# Reviewing changes to a minibinder for a cupin domain

The target, a cupin domain-containing protein from Actinomycetes: MELSRVADARSYPVPPGAQDNGGYSRVRLQGLDRTTDPGFWIALATYLPGAAANRVAGNGAAVYLVIDGELRFRGQGQDLTLERFDSVLVNEDEDEAIEVSNETIDPARMLVSHTTTESARQHQLMS

The starting binder, 71 residues long: DKFKKFLYYKNRFNAFLSFWKGFRKIYRLIIEILEDSDGDDEEAREEIEELIIKMFRLVRAYLEILKQKFN

Modelled complex:
Amino acid sequence: MELSRVADARSYPVPPGAQDNGGYSRVRLQGLDRTTDPGFWIALATYLPGAAANRVAGNGAAVYLVIDGELRFRGQGQDLTLERFDSVLVNEDEDEAIEVSNETIDPARMLVSHTTTESARQHQLMS
Amino acid sequence: DKFKKFLYYKNRFNAFLSFWKGFRKIYRLIIEILEDSDGDDEEAREEIEELIIKMFRLVRAYLEILKQKFN
């Protein structure tokens, strides 16, 4: 088994094509380039009040699980508010990006579990 | 390297803006309660105490982001 401590996790920037308005951070906890990748990776995201970010289409399947506060998920014909321990499954079959935003005055945190895409897996093996 | 530093400072600046927006909103709510009461209202005092707790939680969340090491 492989330990990942959040205190040692590093935040990472949004890729140039991805949208964020700032006021949030994310750290990778398991998988991808952090630990042995079992076909998915896990991240912890923090959204300060007013923070928003989107997921671009084609990123594989993901589960978003709210740990604290609440977050609004908009896209794919839906407008959902997730509270503590609510979760949503997002599949890559949809063309529309999903925006996640904190529209409250409380900080929010969520766990992200995301399948490792073939591109990311191939990059990891080659490097 | 220059680009990574730019992203780091952009992230920190945006975190401050989000923190400040939340902090000002909490402060404004407290002031509104004080203007609507004479200061002896137990319900107003309890509401203000809850808002102060939210303010501490917001500060803690902001400081946690600032402590994160950047890639």
């Amino acid at each position: 088994m492989e330990l990942s401590r959040v205190a040692d996790a590093r935040s990472y920037p949004v890729p140039p094509g991805a949208q964020d308005n700032g006021g949030y951070s994310r750290v990778r906890l398991q998988g991808l380039d952090r630990t042995t990748d079992p076909g998915f990776w896990i991240a912890l995201a923090t959204y300060l009040p007013g923070a928003a970010a989107n997921r671009v289409a084609g990123n594989g399947a993901a589960v978003y699980l709210v740990i604290d506060g609440e977050l609004r998920f908009r896209g794919q014909g839906q407008d959902l508010t997730l509270e503590r321990f609510d979760s949503v499954l997002v599949n890559e079959d949809e063309d529309e990006a999903i925006e996640v935003s904190n529209e409250t005055i409380d900080p929010a945190r969520m766990l992200v579990s995301h399948t490792t895409t073939e591109s990311a897996r191939q990059h990891q093996l080659m490097s | 390297d220059k680009f990574k530093k730019f992203l780091y400072y952009k992230n920190r600046f945006n975190a401050f803006l989000s923190f400040w927006k939340g902090f000002r909103k909490i402060y404004r709510l407290i002031i509104e309660i004080l203007e609507d009461s004479d200061g002896d209202d137990e319900e107003a005092r309890e509401e203000i105490e809850e808002l102060i707790i939210k303010m501490f939680r917001l500060v803690r969340a902001y400081l946690e982001i600032l402590k994160q090491k950047f890639n």

The binder lays two helices across the target's strands and loops. Its first helix reaches target P13, G22, Y24, L48 and I105. Its second runs from target D106, P107 and P49, across S25, T46 and L48, to R10 and S11. All structures and binding effects here come from prediction, and none is measured.

Each step alters the parent sequence, the best design up to that point. Changes always refer to binder residues.

## Step 1: R57→V/I65→S

When introduced into this binder, R57→V/I65→S is predicted to impair binding severely. No reliable pose emerges. In the parent sequence, R57 only grazes target P107, whereas I65 rests on target S25, T46 and L48. Small, polar serine probably cannot cover that patch, though neither change is tested alone.

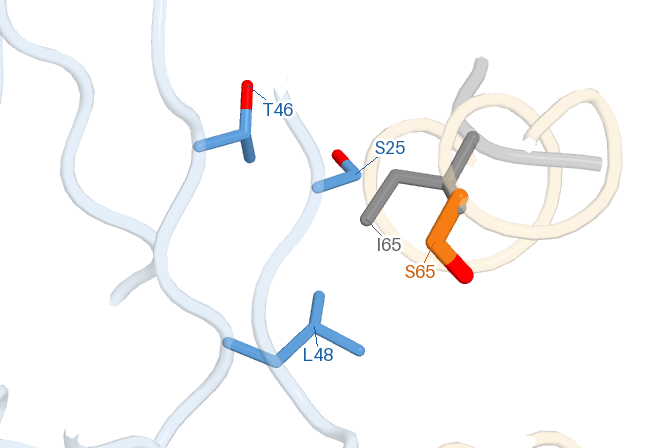
I65→S beside target S25, T46 and L48, with the old side chain gray, the new one orange and target residues blue. Dashes in these pictures mark polar contacts in a single prediction; a bond that most other predictions lack is treated as absent in the text.

## Step 2: S18→V/K67→R

Should S18→V/K67→R be made, recognition of the target is expected to improve greatly. Valine keeps serine's contact with target L48 and adds G23, suiting a nonpolar spot. Where K67 has no steady partner, arginine lies against target A7 and hydrogen-bonds to the backbone of V6, A7 and A9. Its guanidinium group can serve several carbonyls at once. Either change may drive the gain, which comes despite binder N11 losing its bond to target Y24. Both enter the parent sequence.

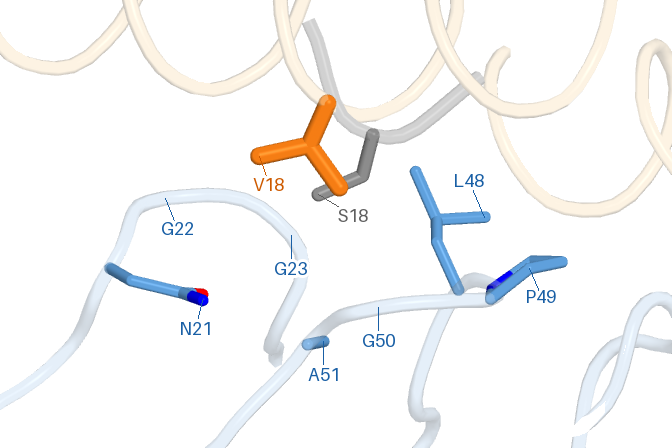
S18→V among target N21, G22, G23 and L48.

## Step 3: N14→R/A15→T/G22→A

In the N14→R/A15→T/G22→A variant, predicted recognition is better. Positions 14 and 15 previously just brush the target. Now R14 bonds to the backbone of target D20 and leans on N21, while T15 bonds to the backbone of target G22. Binder A22 adds a methyl against target P49 and may also steady the helix. Binder K69 loses a salt bridge to target D20. All three changes carry forward, their separate contributions unknown.

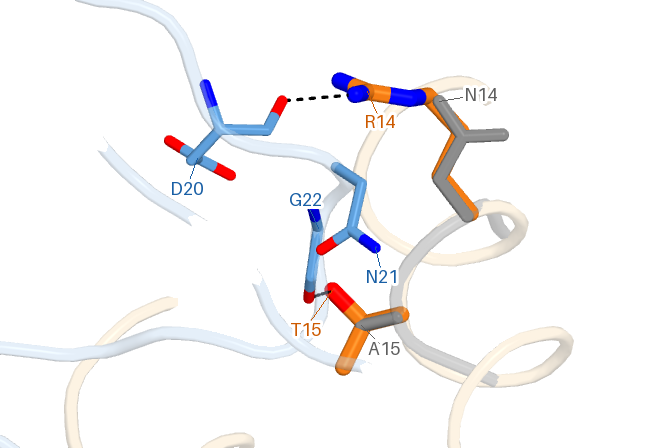
N14→R and A15→T beside target D20, N21 and G22.

## Step 4: I26→L/E32→D

Change: I26→L/E32→D. Predicted effect on the binder's hold: neither tighter nor looser. Leucine meets target I105 more fully than isoleucine does, to no evident benefit, and neither acid at position 32 engages the target. The parent sequence stays.

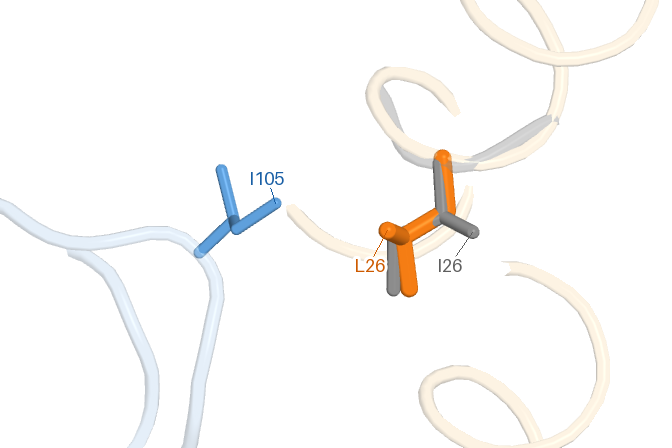
I26→L beside target I105.

## Step 5: F19→D/L58→M/N71→Q

Under F19→D/L58→M/N71→Q, the modelled interface becomes much weaker. The variant has no dependable pose. In the parent sequence, L58 sits on target P49, while F19 and N71 only skim target L48 and R10. Aspartate is the harshest substitution and may disturb the binder's hydrophobic packing, but it is not isolated here.

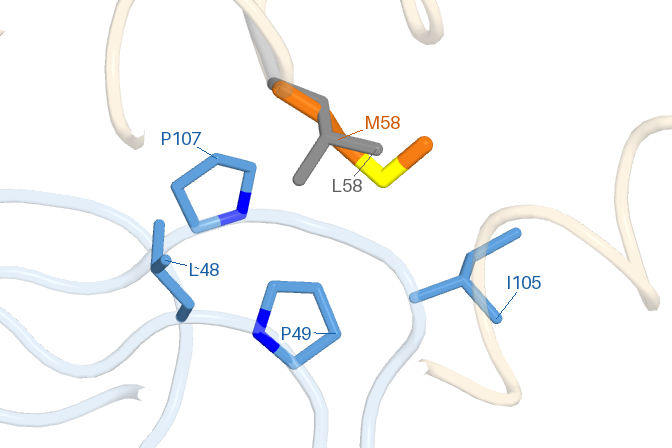
L58→M near target L48, P49, I105 and P107.

## Step 6: T15→G/R67→F

Introducing T15→G/R67→F sharply impairs predicted binding. Phenylalanine cannot donate R67's hydrogen bonds to target V6, A7 and A9, and finds no steady contact. Glycine keeps a backbone bond to target G22 but loses threonine's packing. Binder Q68 also releases the bonds between its backbone and target S11. New salt bridges to target D20 and R109 apparently do not compensate.

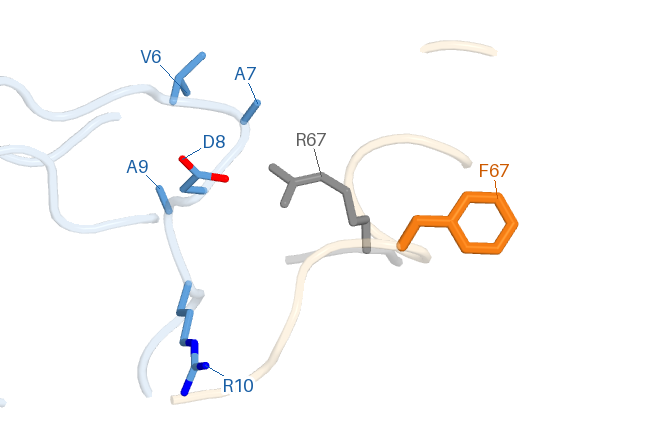
R67→F beside target residues V6 to R10.

## Step 7: K54→Y/R57→V/I65→K

Should K54→Y/R57→V/I65→K be made, predicted recognition deteriorates greatly. The binder cannot be placed with confidence. Tyrosine cannot reproduce K54's salt bridge to target D106, and lysine would bring a charge to the patch that I65 covers at target L48. Either could matter more than losing R57's faint touch on target P107.

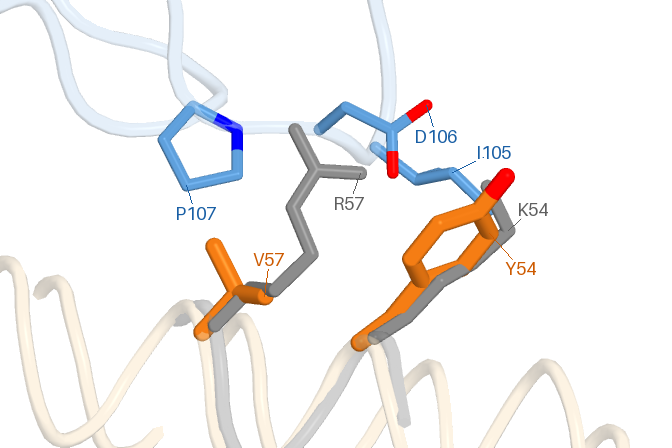
K54→Y and R57→V near target I105, D106 and P107, with the variant laid onto the parent sequence's pose.

## Step 8: F19→Y/L29→E

In the F19→Y/L29→E variant, modelled recognition is poorer. Both positions keep their marginal contacts, with target L48 and I105 respectively, so these explain little. Nearby, binder T15 switches from target G22 to G23, and V18 leaves target N21 and L48. The added polarity may shift how the first helix sits.

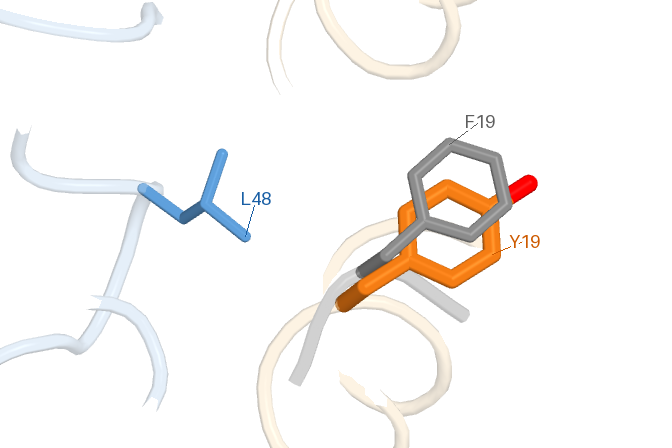
F19→Y beside target L48.

## Step 9: R14→H/A61→G/I65→M

Change: R14→H/A61→G/I65→M. Expected effect on the binder's hold: much looser. The shorter histidine loses R14's bond to target D20, and glycine gives up A61's contact with target P107 while probably loosening the helix. Methionine retains I65's partners and adds target G23 and Y24, so wider contact at one position does not ensure a better design.

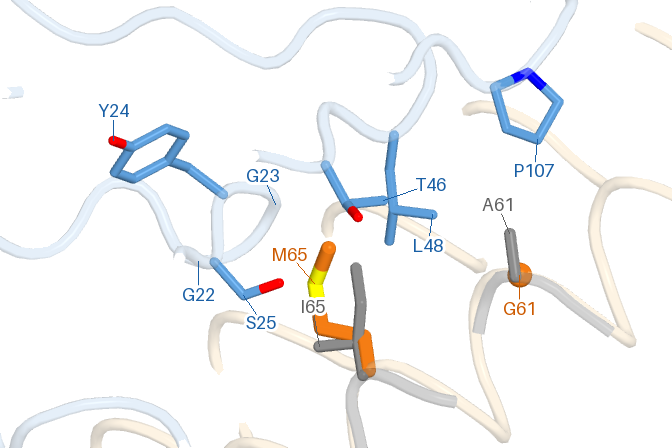
I65→M and A61→G near target Y24, S25, T46, L48 and P107.

## Step 10: V18→E/E64→L/R67→I

Under V18→E/E64→L/R67→I, the interface is predicted to become far weaker. Glutamate stays against target N21 and G23 but loses L48, a poor partner for a charge. Isoleucine forfeits R67's backbone bonds and merely grazes target R10. Position 64 goes from no steady contact to brushing target T46. Both positions changed in step 2 are disrupted together, so their shares remain unresolved.

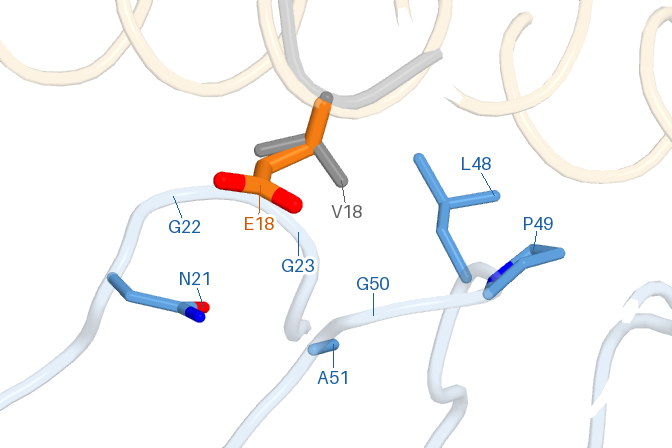
V18→E among target N21, G22, G23 and L48.

## Step 11: F19→D/I26→M/Q68→E

When introduced into this binder, F19→D/I26→M/Q68→E is expected to impair binding heavily. No trustworthy pose remains. In the parent sequence, Q68 bonds to target S11 and S25 and lies on V27, while F19 and I26 are peripheral. F19→D also accompanies the lost pose in step 5, which makes it a suspect without proving it responsible.

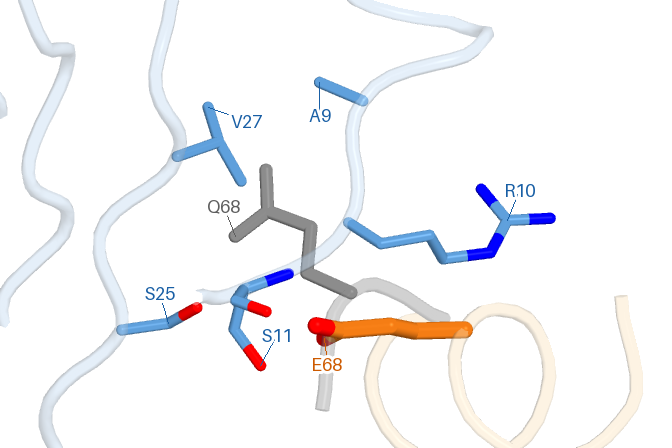
Q68→E near target S11, S25 and V27, with the variant laid onto the parent sequence's pose.

## Step 12: R45→K/E46→K/N71→G

Should R45→K/E46→K/N71→G be made, recognition is predicted to continue about unaltered. Positions 45 and 46 have no steady target contact before or after, which probably explains why a charge reversal is tolerated. The last residue skims target R10 with or without a side chain. The parent sequence is retained.

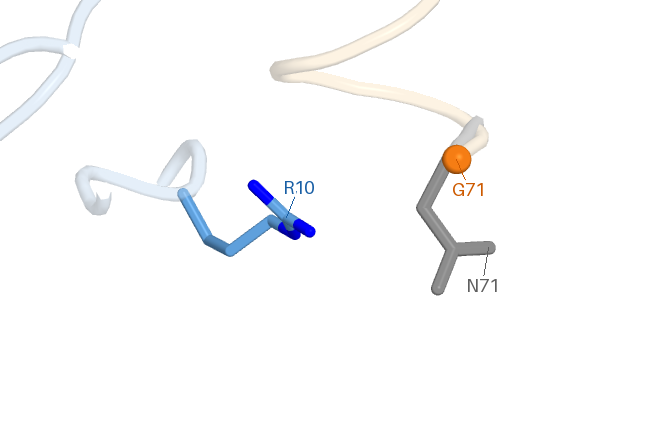
N71→G beside target R10.

## Step 13: L29→P/K69→I

In the L29→P/K69→I variant, computed recognition is poorer. Isoleucine loses K69's bond to the backbone of target Y24 and its packing on S25, only brushing S11. Proline removes L29's slight contact with target I105 and may distort the helix. Binder T15 and V18 shift as in step 8, which also alters position 29.

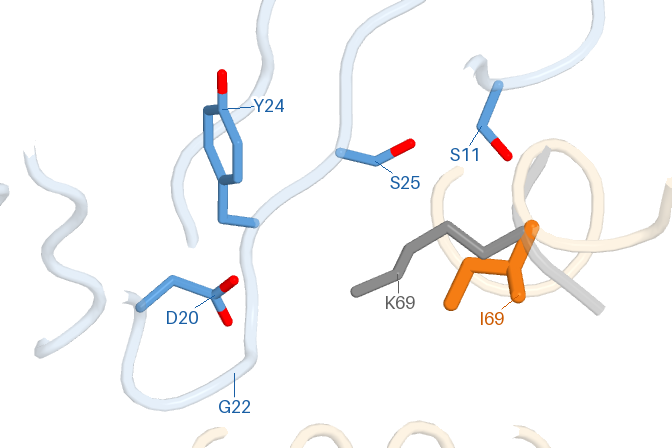
K69→I near target S11, Y24 and S25.

## Step 14: K25→R/R57→Y/A61→Q

Change: K25→R/R57→Y/A61→Q. Modelled effect on the binder's hold: essentially none. Arginine rests on target I105 as lysine does. Tyrosine meets target P107 more fully than R57, and glutamine preserves A61's contact there, suggesting room for larger side chains. None is adopted.

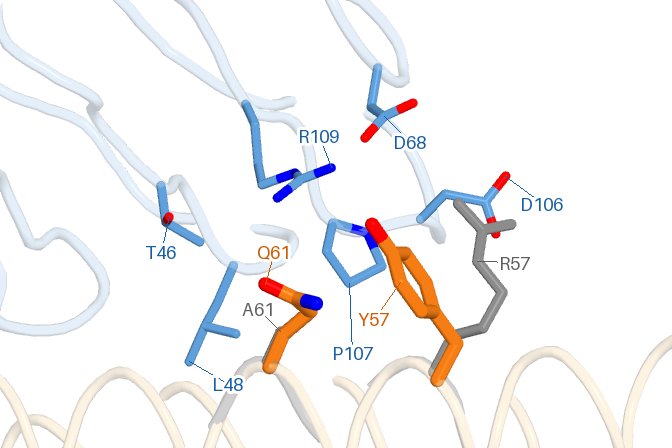
A61→Q and R57→Y near target D106, P107 and R109.

## Step 15: K25→R/R57→V/L58→M

Under K25→R/R57→V/L58→M, the predicted interface is neither stronger nor weaker. R25 adds a bond to the backbone of target T104, valine settles against target P107, and methionine replaces leucine on target P49. The parent sequence stays. This tolerance suggests that R57→V and L58→M are not the main problems in steps 1, 5 and 7, pointing particularly to I65→S in step 1.

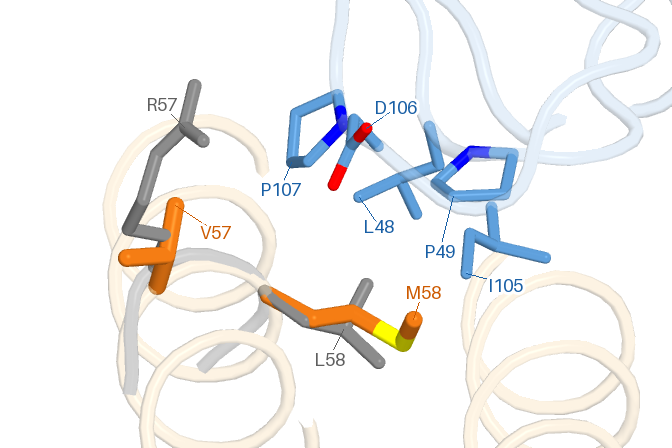
L58→M and R57→V near target P49, I105 and P107.

## Step 16: R24→N/L29→M/G39→A

Introducing R24→N/L29→M/G39→A has no clear effect on predicted binding. Position 24 and loop position 39 remain without steady target contacts. Methionine reaches target I105 better than leucine and, unlike glutamate or proline, is both hydrophobic and helix-friendly. These changes are not carried forward.

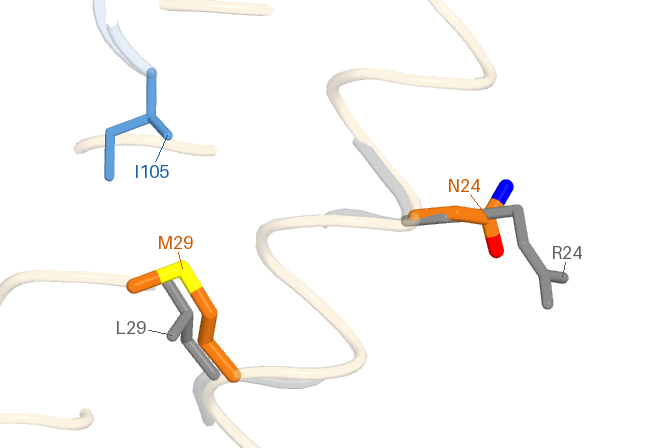
L29→M and R24→N, with target I105.

## Step 17: I65→V/Q68→E

Should I65→V/Q68→E be made, recognition is expected to deteriorate. Valine keeps I65's partners, though with less bulk. Glutamate still engages target S11, S25 and V27 and gains a salt bridge to R109, but the backbone-to-backbone bond with S11 goes. Binder R67 also lets go of the backbone of target V6 and A7, and V18 leaves target L48. Those losses may outweigh the new charge pairing.

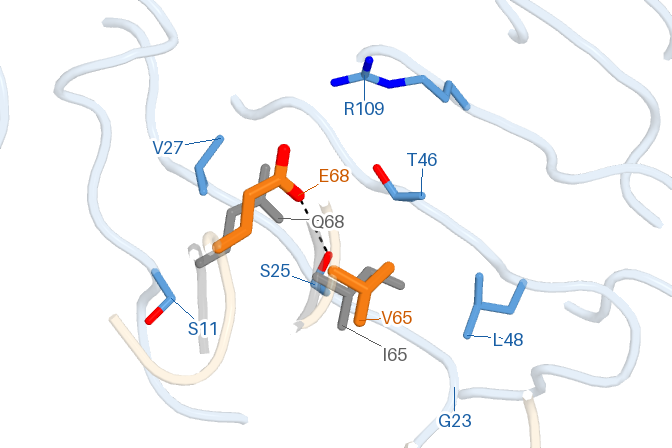
Q68→E and I65→V near target S11, S25, V27, L48 and R109.

## What this target wants from a binder

The best design comes from step 3 and carries N14→R/A15→T/S18→V/G22→A/K67→R. It is predicted to bind far better than the start, with a confidently modelled interface.

Its sequence: DKFKKFLYYKNRFRTFLVFWKAFRKIYRLIIEILEDSDGDDEEAREEIEELIIKMFRLVRAYLEILRQKFN

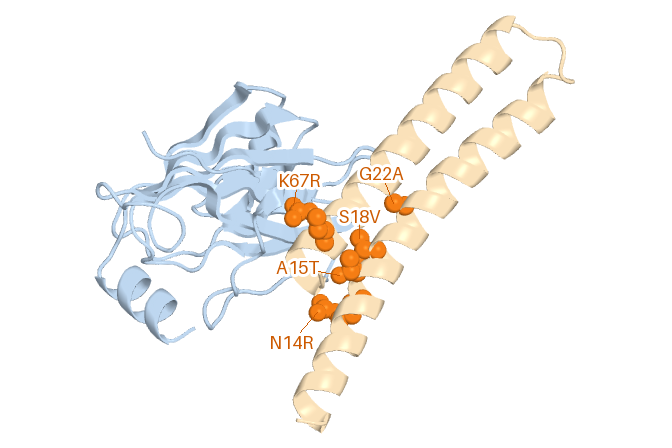
The final complex, with the target pale blue, the binder pale orange and side chains that differ from the start as orange spheres.

The predictions favor nonpolar cover over target L48 and P49, supplied by binder V18, A22, L58, Y62 and I65. Isoleucine looks best at 65, although every alternative comes with other changes.

Around that patch, they favor side chains that hydrogen-bond to exposed target backbone: binder R14 to D20, T15 to G22, R67 to V6, A7 and A9, and K69 to Y24. Binder Q68 holds target S11 and S25, and K54 pairs with target D106. Binder positions 25, 57 and 61 tolerate some variety along target I105 and P107, but added contact there brings no predicted gain.

The predictions argue against charge at binder positions 18, 19 and 65, hydrophobic replacements for R67 or K69, and glycine or proline at the helical positions tried. These warnings come from combined changes, and those at F19 and L29 suggest that even residues with little target contact may help position the helix.